The target was a DUF2384 domain-containing protein from Rhizobium.

Target sequence: MTAAADRLGISRQALHKRAKTGSALALMQGTELVLPLAQWVSTEKSLTWIDGLPKVIKLFKTAGGWSALQFLIEQDPNLGTTPRLALIDGRVDDVVSAAEAYLGIEGEA

Starting minibinder sequence: MSEEERLESYKAFAYEQQRELGISKEKIEEAIEEATKDFRKNGPKAFLWRLNTALLKWLKEQAN

Computed backbone of the complex, before any changes:
Amino acid sequence: MTAAADRLGISRQALHKRAKTGSALALMQGTELVLPLAQWVSTEKSLTWIDGLPKVIKLFKTAGGWSALQFLIEQDPNLGTTPRLALIDGRVDDVVSAAEAYLGIEGEA
Amino acid sequence: MSEEERLESYKAFAYEQQRELGISKEKIEEAIEEATKDFRKNGPKAFLWRLNTALLKWLKEQAN
Repeated sequence: MTAAADRLGISRQALHKRAKTGSALALMQGTELVLPLAQWVSTEKSLTWIDGLPKVIKLFKTAGGWSALQFLIEQDPNLGTTPRLALIDGRVDDVVSAAEAYLGIEGEA
Repeated sequence: MSEEERLESYKAFAYEQQRELGISKEKIEEAIEEATKDFRKNGPKAFLWRLNTALLKWLKEQAN
């Protein structure tokens, strides 16, 4: 938690606020809140936010943060890559459509 | 997606993180091995939990 906030260049409280408002992905195990690294681009000294990620995370409000994490890192045949990598490439609308299909929002498939 | 396909996607993610963070191949492969044991014993979420814990530990160690 603290190490991630330091590498993002924000306070721990600011990071928690993002998690509470759906701008960051957070997972609960027991009473512990954990923020998966999959939501950031990592370097040796910093973490940077993936553009478009809040749009995607918000689609998973009902399904939950674990489903969002699994979606982001699993190969998606409609994208030809993982949603995380597609977001990094700037394909935000493609990923939103893929998330809606994954969740069944766009229809019965 | 089969559990085998899911496991392969998760391993691929681990190697992506290895490249981004500059983790040695030996270290990431150790983390993958342990996470794979958790995957087989406790399911896909256990893999992701173990892997994320290992990566955060590595990040903390780099801060020293």

Nothing was measured in the lab: the structures and the effect of every change were all computed predictions.

The first mutant carried Lys45→Arg and Asn52→Gln, both in the binder's third helix, and it ranked higher than the starting design. Arg45 still lay against target Trp66 but added hydrogen bonds to target Ser67 and Gln70. Gln52 kept the old hydrogen bond to the backbone of target Leu37 and also reached that of target Leu35. Longer side chains plausibly brought more polar partners within range, though neither could be credited alone. This mutant became the template.

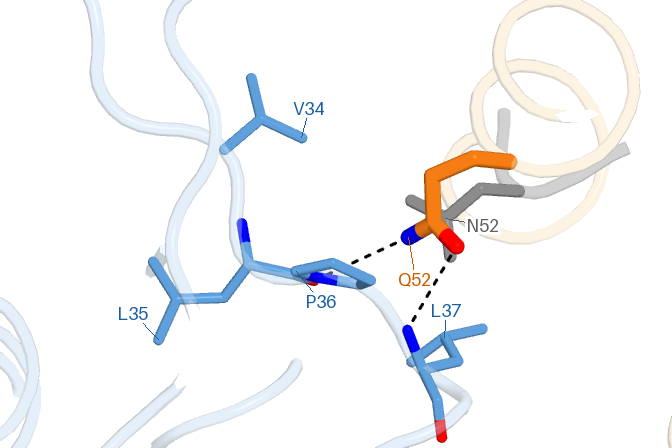
Binder Asn52→Gln beside target Val34, Leu35, Pro36 and Leu37, with the old side chain gray, the new one orange and target residues blue. Dashes in these pictures mark polar contacts in a single prediction; the discussion ignores those that don't recur across predictions.

With Arg6→Gln in the first helix and Leu55→Arg in the third, predicted affinity fell sharply. In the template, Arg6 formed a salt bridge with target Glu74, and Leu55 rested on target Leu37. The mutant could not be placed reliably on the target. Either the missing salt bridge or a charge forced against a hydrophobic side chain could have been responsible.

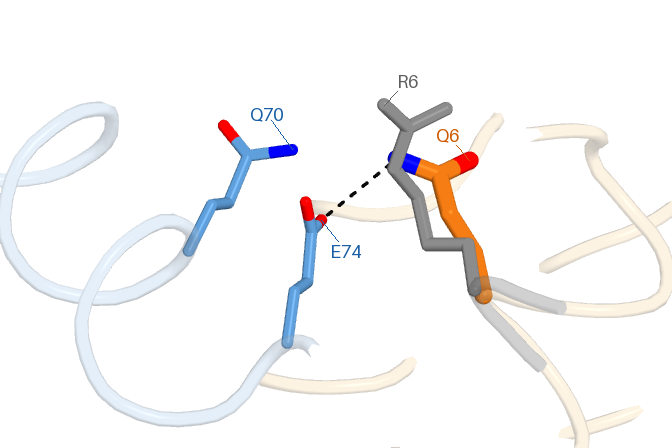
Binder Arg6→Gln with target Gln70 and Glu74.

Arg6→Gln was next paired with Leu56→Met, and the ranking hardly moved. Gln6 replaced the salt bridge to target Glu74 with a hydrogen bond, while Met56 lost the leucine's hold on target Leu37. Since glutamine was tolerated here, Leu55→Arg looked the likelier cause of the previous drop. The template was kept.

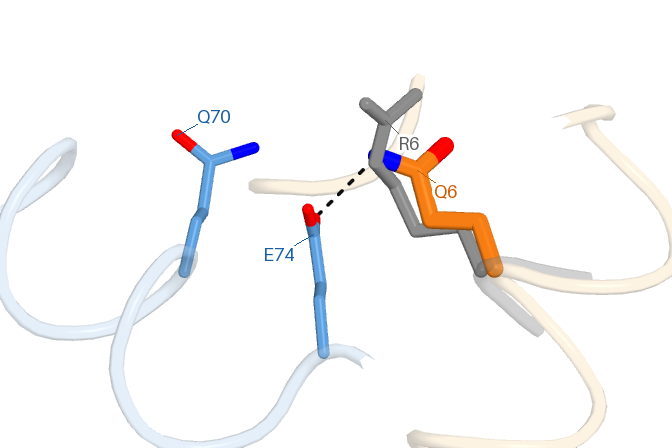
Binder Arg6→Gln near target Gln70 and Glu74.

Combining Arg45→Leu, Leu56→Tyr and Leu59→Glu along the third helix weakened the modelled interaction. Tyr56 spread over target Val34, Leu35 and Leu37 and hydrogen-bonded to the backbone of target Leu35, and Glu59 formed a salt bridge with target Arg7. However, Leu45 could not make the arginine's hydrogen bonds, and binder Gln52 lost its bonds to the target backbone. Those losses apparently outweighed the gains.

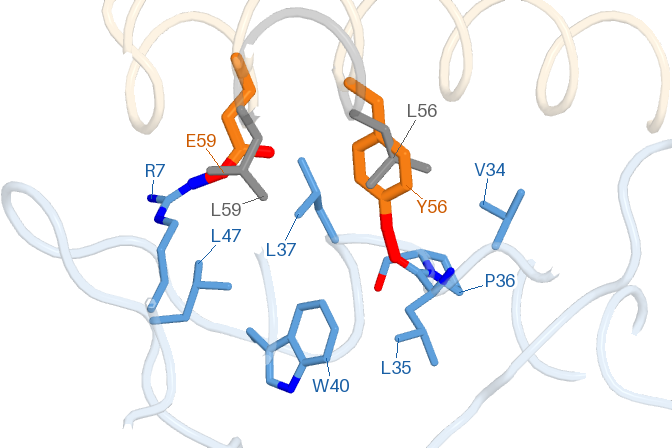
Binder Leu56→Tyr and Leu59→Glu with target Arg7, Val34 to Leu37, Trp40 and Leu47.

The mutant with Tyr10→Arg and Gln52→Tyr ranked far worse and had no dependable binding pose. Tyr10, in the first helix, had lain against target Ile73 and Glu74 while hydrogen-bonding to the latter. Arginine lacked that flat ring, and a bulky tyrosine at binder position 52 may not have fitted where glutamine met the target backbone. The two effects could not be separated.

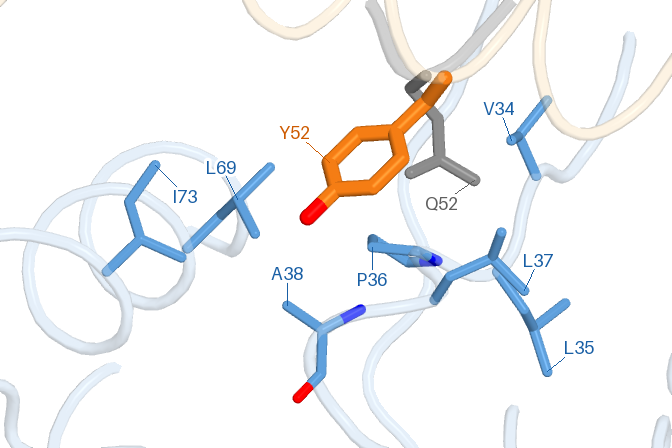
Binder Gln52→Tyr with target Val34 to Ala38, Leu69 and Ile73.

Glu20→Arg, in the first helix, together with Gln52→His left predicted affinity about level. His52 preserved the hydrogen bonds to the backbone of target Leu35 and Leu37, suggesting that a compact polar ring could stand in for the amide. Arg20 exchanged a salt bridge with target Arg84 for a nearby like charge, but touched target Ser42 and made a backbone hydrogen bond with target Glu44, perhaps in compensation. Neither change was adopted.

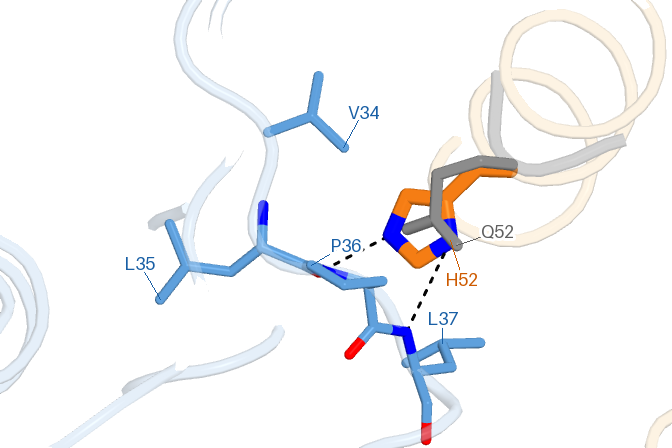
Binder Gln52→His with target Val34, Leu35, Pro36 and Leu37.

Arg45→Leu with Ala63→Tyr, near the binder's C-terminus, ranked lower. Tyr63 found target Arg7, where alanine had made no lasting contact. Leu45 touched target Trp66 and Gln70 but again gave up the hydrogen bonds, and binder Ser9 lost its bond to the backbone of target Gln75. Both mutants with Leu45 had now declined, hinting that this position needed a polar tip as well as a hydrophobic stem.

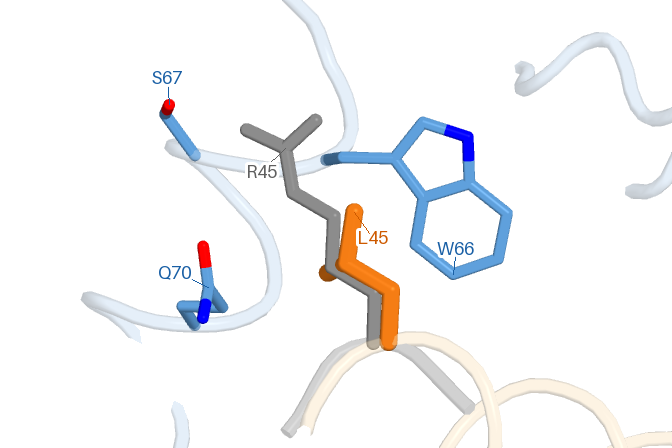
Binder Arg45→Leu with target Trp66, Ser67 and Gln70.

When Phe13→Tyr, Leu21→Tyr and Ala54→Phe were made together, predicted affinity rose. In the first helix, Tyr13 retained the phenylalanine's contacts with target Ala38, Ile73 and Arg84 and added a hydrogen bond to the Ala38 backbone. Tyr21 extended from target Ser42 to Leu47. Phe54, in the third helix, had no stable contact with the target, so the tyrosines were the more obvious explanation, though neither was isolated. Binder Arg45 lost its bond to target Ser67 but kept the one to Gln70. All three changes entered the template.

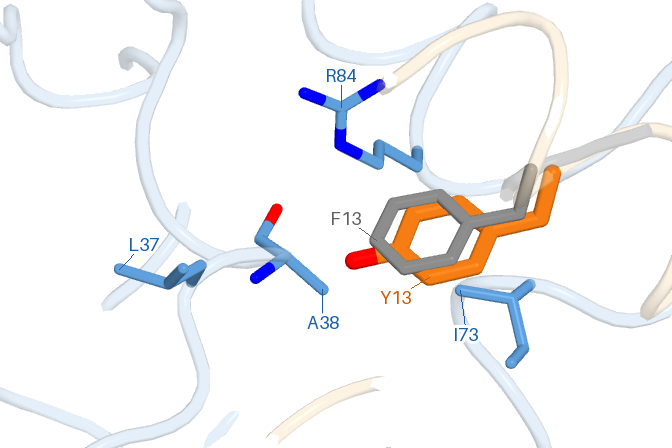
Binder Phe13→Tyr with target Leu37, Ala38, Ile73 and Arg84.

Gln17→Asn and Leu48→Met, in the first and third helices, made the modelled interaction much weaker. Met48 met the same target residues as leucine had: Trp66, Leu69 and Ile73. Asn17 settled against target Leu37, which glutamine had only grazed. The binder as a whole shifted, separating its Tyr10 from target Gln70 and its Tyr13 from target Arg84. The local contacts did not reveal which change had moved it.

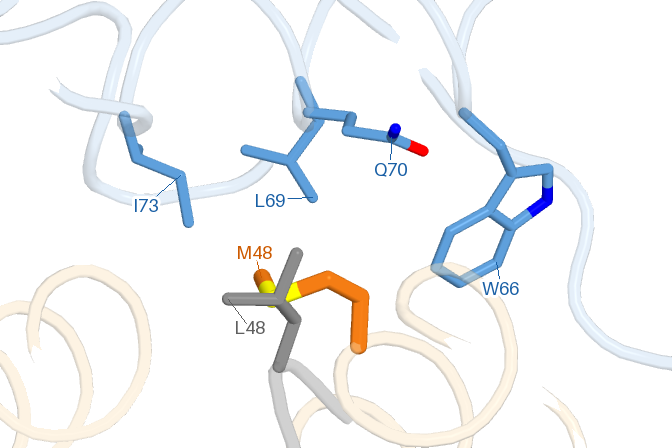
Binder Leu48→Met with target Trp66, Leu69, Gln70 and Ile73.

The pair Tyr21→Ser and Pro44→Ser ranked worse than the template. Serine was too short to reproduce the tyrosine's packing against target Ser42 and Leu47. Binder position 44, in the third helix, only brushed target Gln70 with either residue, but neighbouring Arg45 lost its hydrogen bond to that glutamine. Reduced packing and a subtly altered helix were both plausible causes.

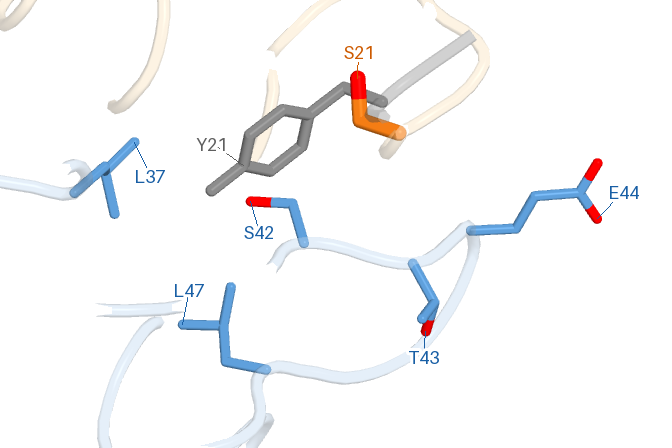
Binder Tyr21→Ser with target Leu37, Ser42, Thr43, Glu44 and Leu47.

A mutant bearing Ser9→Ala, Glu16→Leu and Leu55→Ile ranked far lower. In the first helix, Ala9 had no hydroxyl to offer the backbone of target Gln75, and Leu16 left target Arg84 and Leu85 for Leu37. Ile55, branched closer to its backbone than leucine, no longer held target Leu37. The binder slid into a different position, and with several anchors gone, no single change could be blamed.

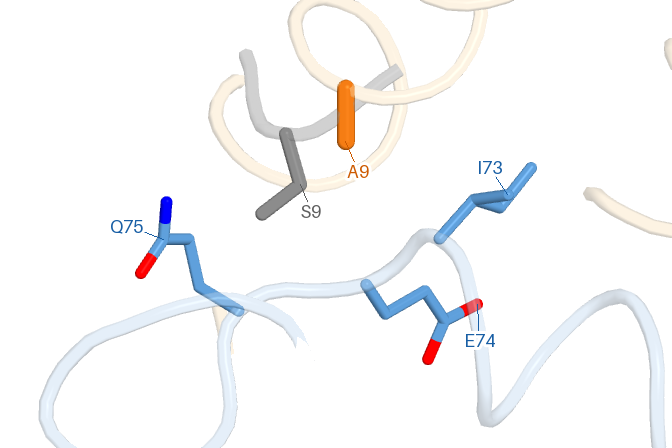
Binder Ser9→Ala with target Ile73, Glu74 and Gln75.

Leu55→Tyr plus Leu59→Phe brought a large fall in predicted affinity. Tyr55 still touched target Leu37, and Phe59 added target Ala4 and Leu47 to the leucine's contacts with Ala3 and Arg7. Binder Leu56, meanwhile, came away from target Leu37. The rings may have crowded this end of the third helix, but the contacts did not account for so steep a drop.

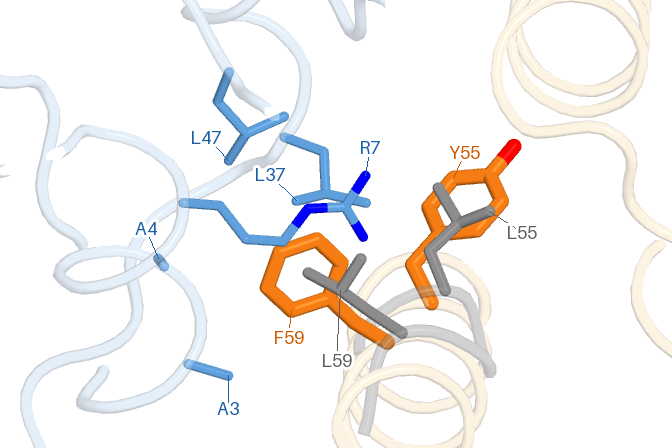
Binder Leu59→Phe and Leu55→Tyr with target Ala3, Ala4, Arg7, Leu37 and Leu47.

After Tyr13→Lys and Glu20→Phe, the modelled interaction was far weaker, and no trustworthy pose emerged. Lysine removed the ring that had sat among target Ala38, Ile73 and Arg84, and probably put a positive charge near that arginine. Phenylalanine could not form Glu20's salt bridge with target Arg84. Because earlier mutants had lost that bridge without a net penalty, Tyr13→Lys was the stronger suspect.

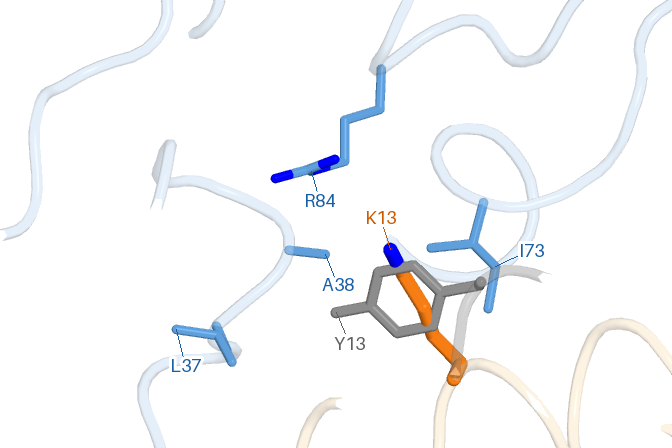
Binder Tyr13→Lys with target Leu37, Ala38, Ile73 and Arg84.

With Ser9→Ala and Pro44→Glu, the design ranked lower. Glu44 on the binder gained a hydrogen bond to target Gln70, but Ala9 again lacked the bond to the backbone of target Gln75. Binder Tyr13 also lost contact with target Arg84. The result was consistent with a useful role for the serine hydroxyl, although both replacements of Pro44 had also come in mutants that declined.

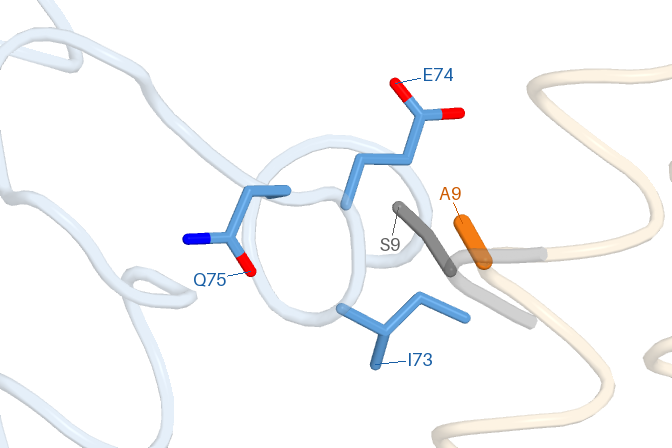
Binder Ser9→Ala near target Ile73, Glu74 and Gln75.

Tyr10→Trp, Tyr21→Trp and Trp49→His together ranked much worse, leaving the binder's position on the target uncertain. Tryptophan was bulkier than either tyrosine and lacked the hydroxyl that had probably linked Tyr10 to target Gln70 and Glu74. Histidine was smaller and more polar than Trp49, which had covered target Gln29, Val34 and Trp66 from the third helix. Any of these changes could have contributed.

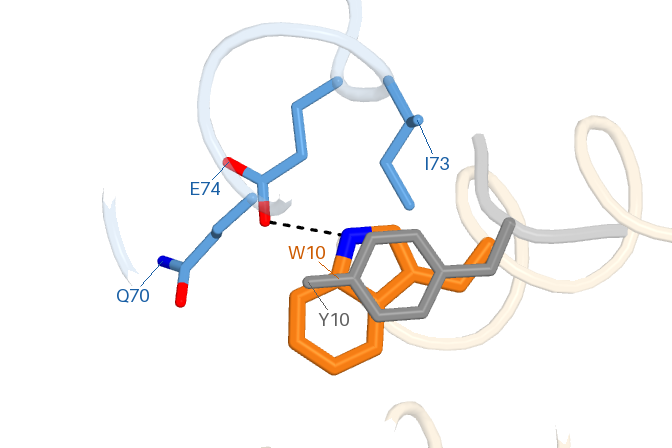
Binder Tyr10→Trp with target Gln70, Ile73 and Glu74.

The binder changes Ala35→Leu and Trp49→Phe strengthened the modelled interaction. Phe49 stayed on target Gln29 and Val34 but no longer reached Trp66. Binder position 35, in the second helix, made no consistent target contact before or after. Elsewhere, binder Gln52 gained packing against target Leu37, as did Glu20 against target Ser42. A smaller hydrophobic ring may have let the binder seat better, or the leucine may have steadied its fold. Both changes joined the template.

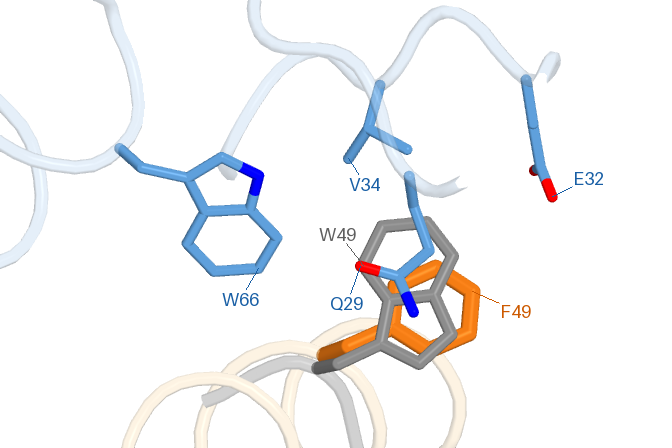
Binder Trp49→Phe with target Gln29, Glu32, Val34 and Trp66.

Glu16→Arg, made alone, raised predicted affinity. Both side chains lay against target Leu85, but the glutamate's salt bridge with target Arg84 gave way to a close approach of like charges. The gain belonged to this change, yet its contacts did not explain it. It did suggest that the salt bridge was dispensable, and Arg16 was carried forward.

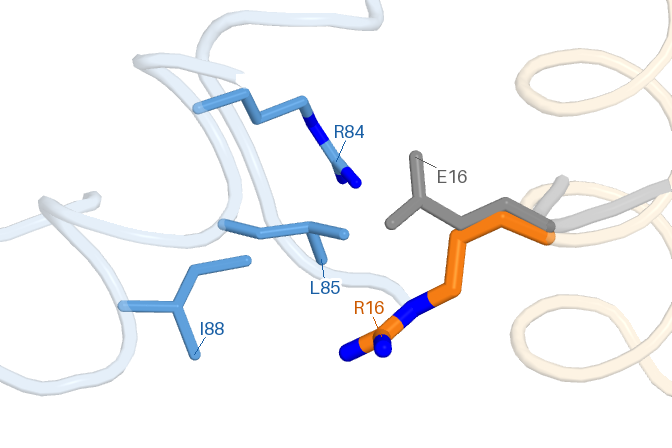
Binder Glu16→Arg with target Arg84, Leu85 and Ile88.

That last mutant was the best overall, ranking far higher than the starting design and with a confidently predicted interface. It carried Phe13→Tyr, Glu16→Arg, Leu21→Tyr, Ala35→Leu, Lys45→Arg, Trp49→Phe, Asn52→Gln and Ala54→Phe.

Final sequence: MSEEERLESYKAYAYRQQREYGISKEKIEEAIEELTKDFRKNGPRAFLFRLQTFLLKWLKEQAN

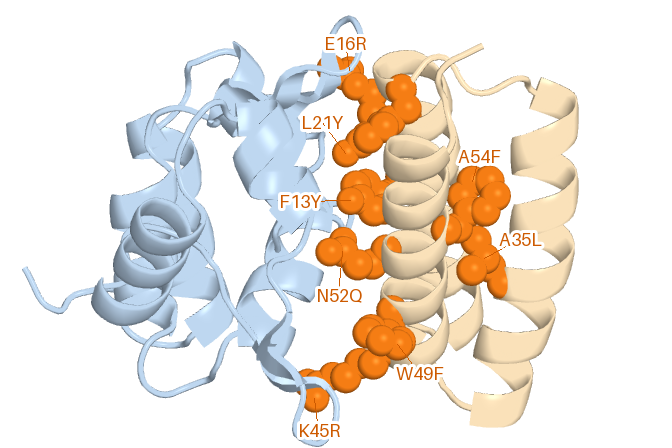
The final complex, with the target pale blue, the binder pale orange and side chains that differ from the start as orange spheres.

For this target, the predictions favored a binder whose first and third helices combined closely fitting hydrophobic side chains with hydrogen bonds, often to the target backbone. On the first helix, they favored Ser9 for the backbone of target Gln75, Tyr10 for target Gln70, Ile73 and Glu74, Tyr13 for target Ala38, Ile73 and Arg84, and Tyr21 beside target Ser42. Arginine was preferred to glutamate at binder position 16, and the salt bridges from Arg6 and Glu20 appeared optional.

On the third helix, they favored the long, polar-tipped Arg45 across target Trp66 and Gln70, Leu48 against target Trp66, Leu69 and Ile73, and Phe49 by target Gln29. Binder position 52 suited glutamine or histidine, both able to bond to the backbone of target Leu35 and Leu37, while Leu55 suited the target Leu37 side chain.

The predictions argued against replacing Tyr10, Tyr13 or Leu55, removing the polar groups at binder positions 9 and 45, or putting bulky rings at 52, 55 and 59. They also disfavored the seemingly mild pairing of Asn17 and Met48. These warnings came from combined changes, so each was less certain for any one position.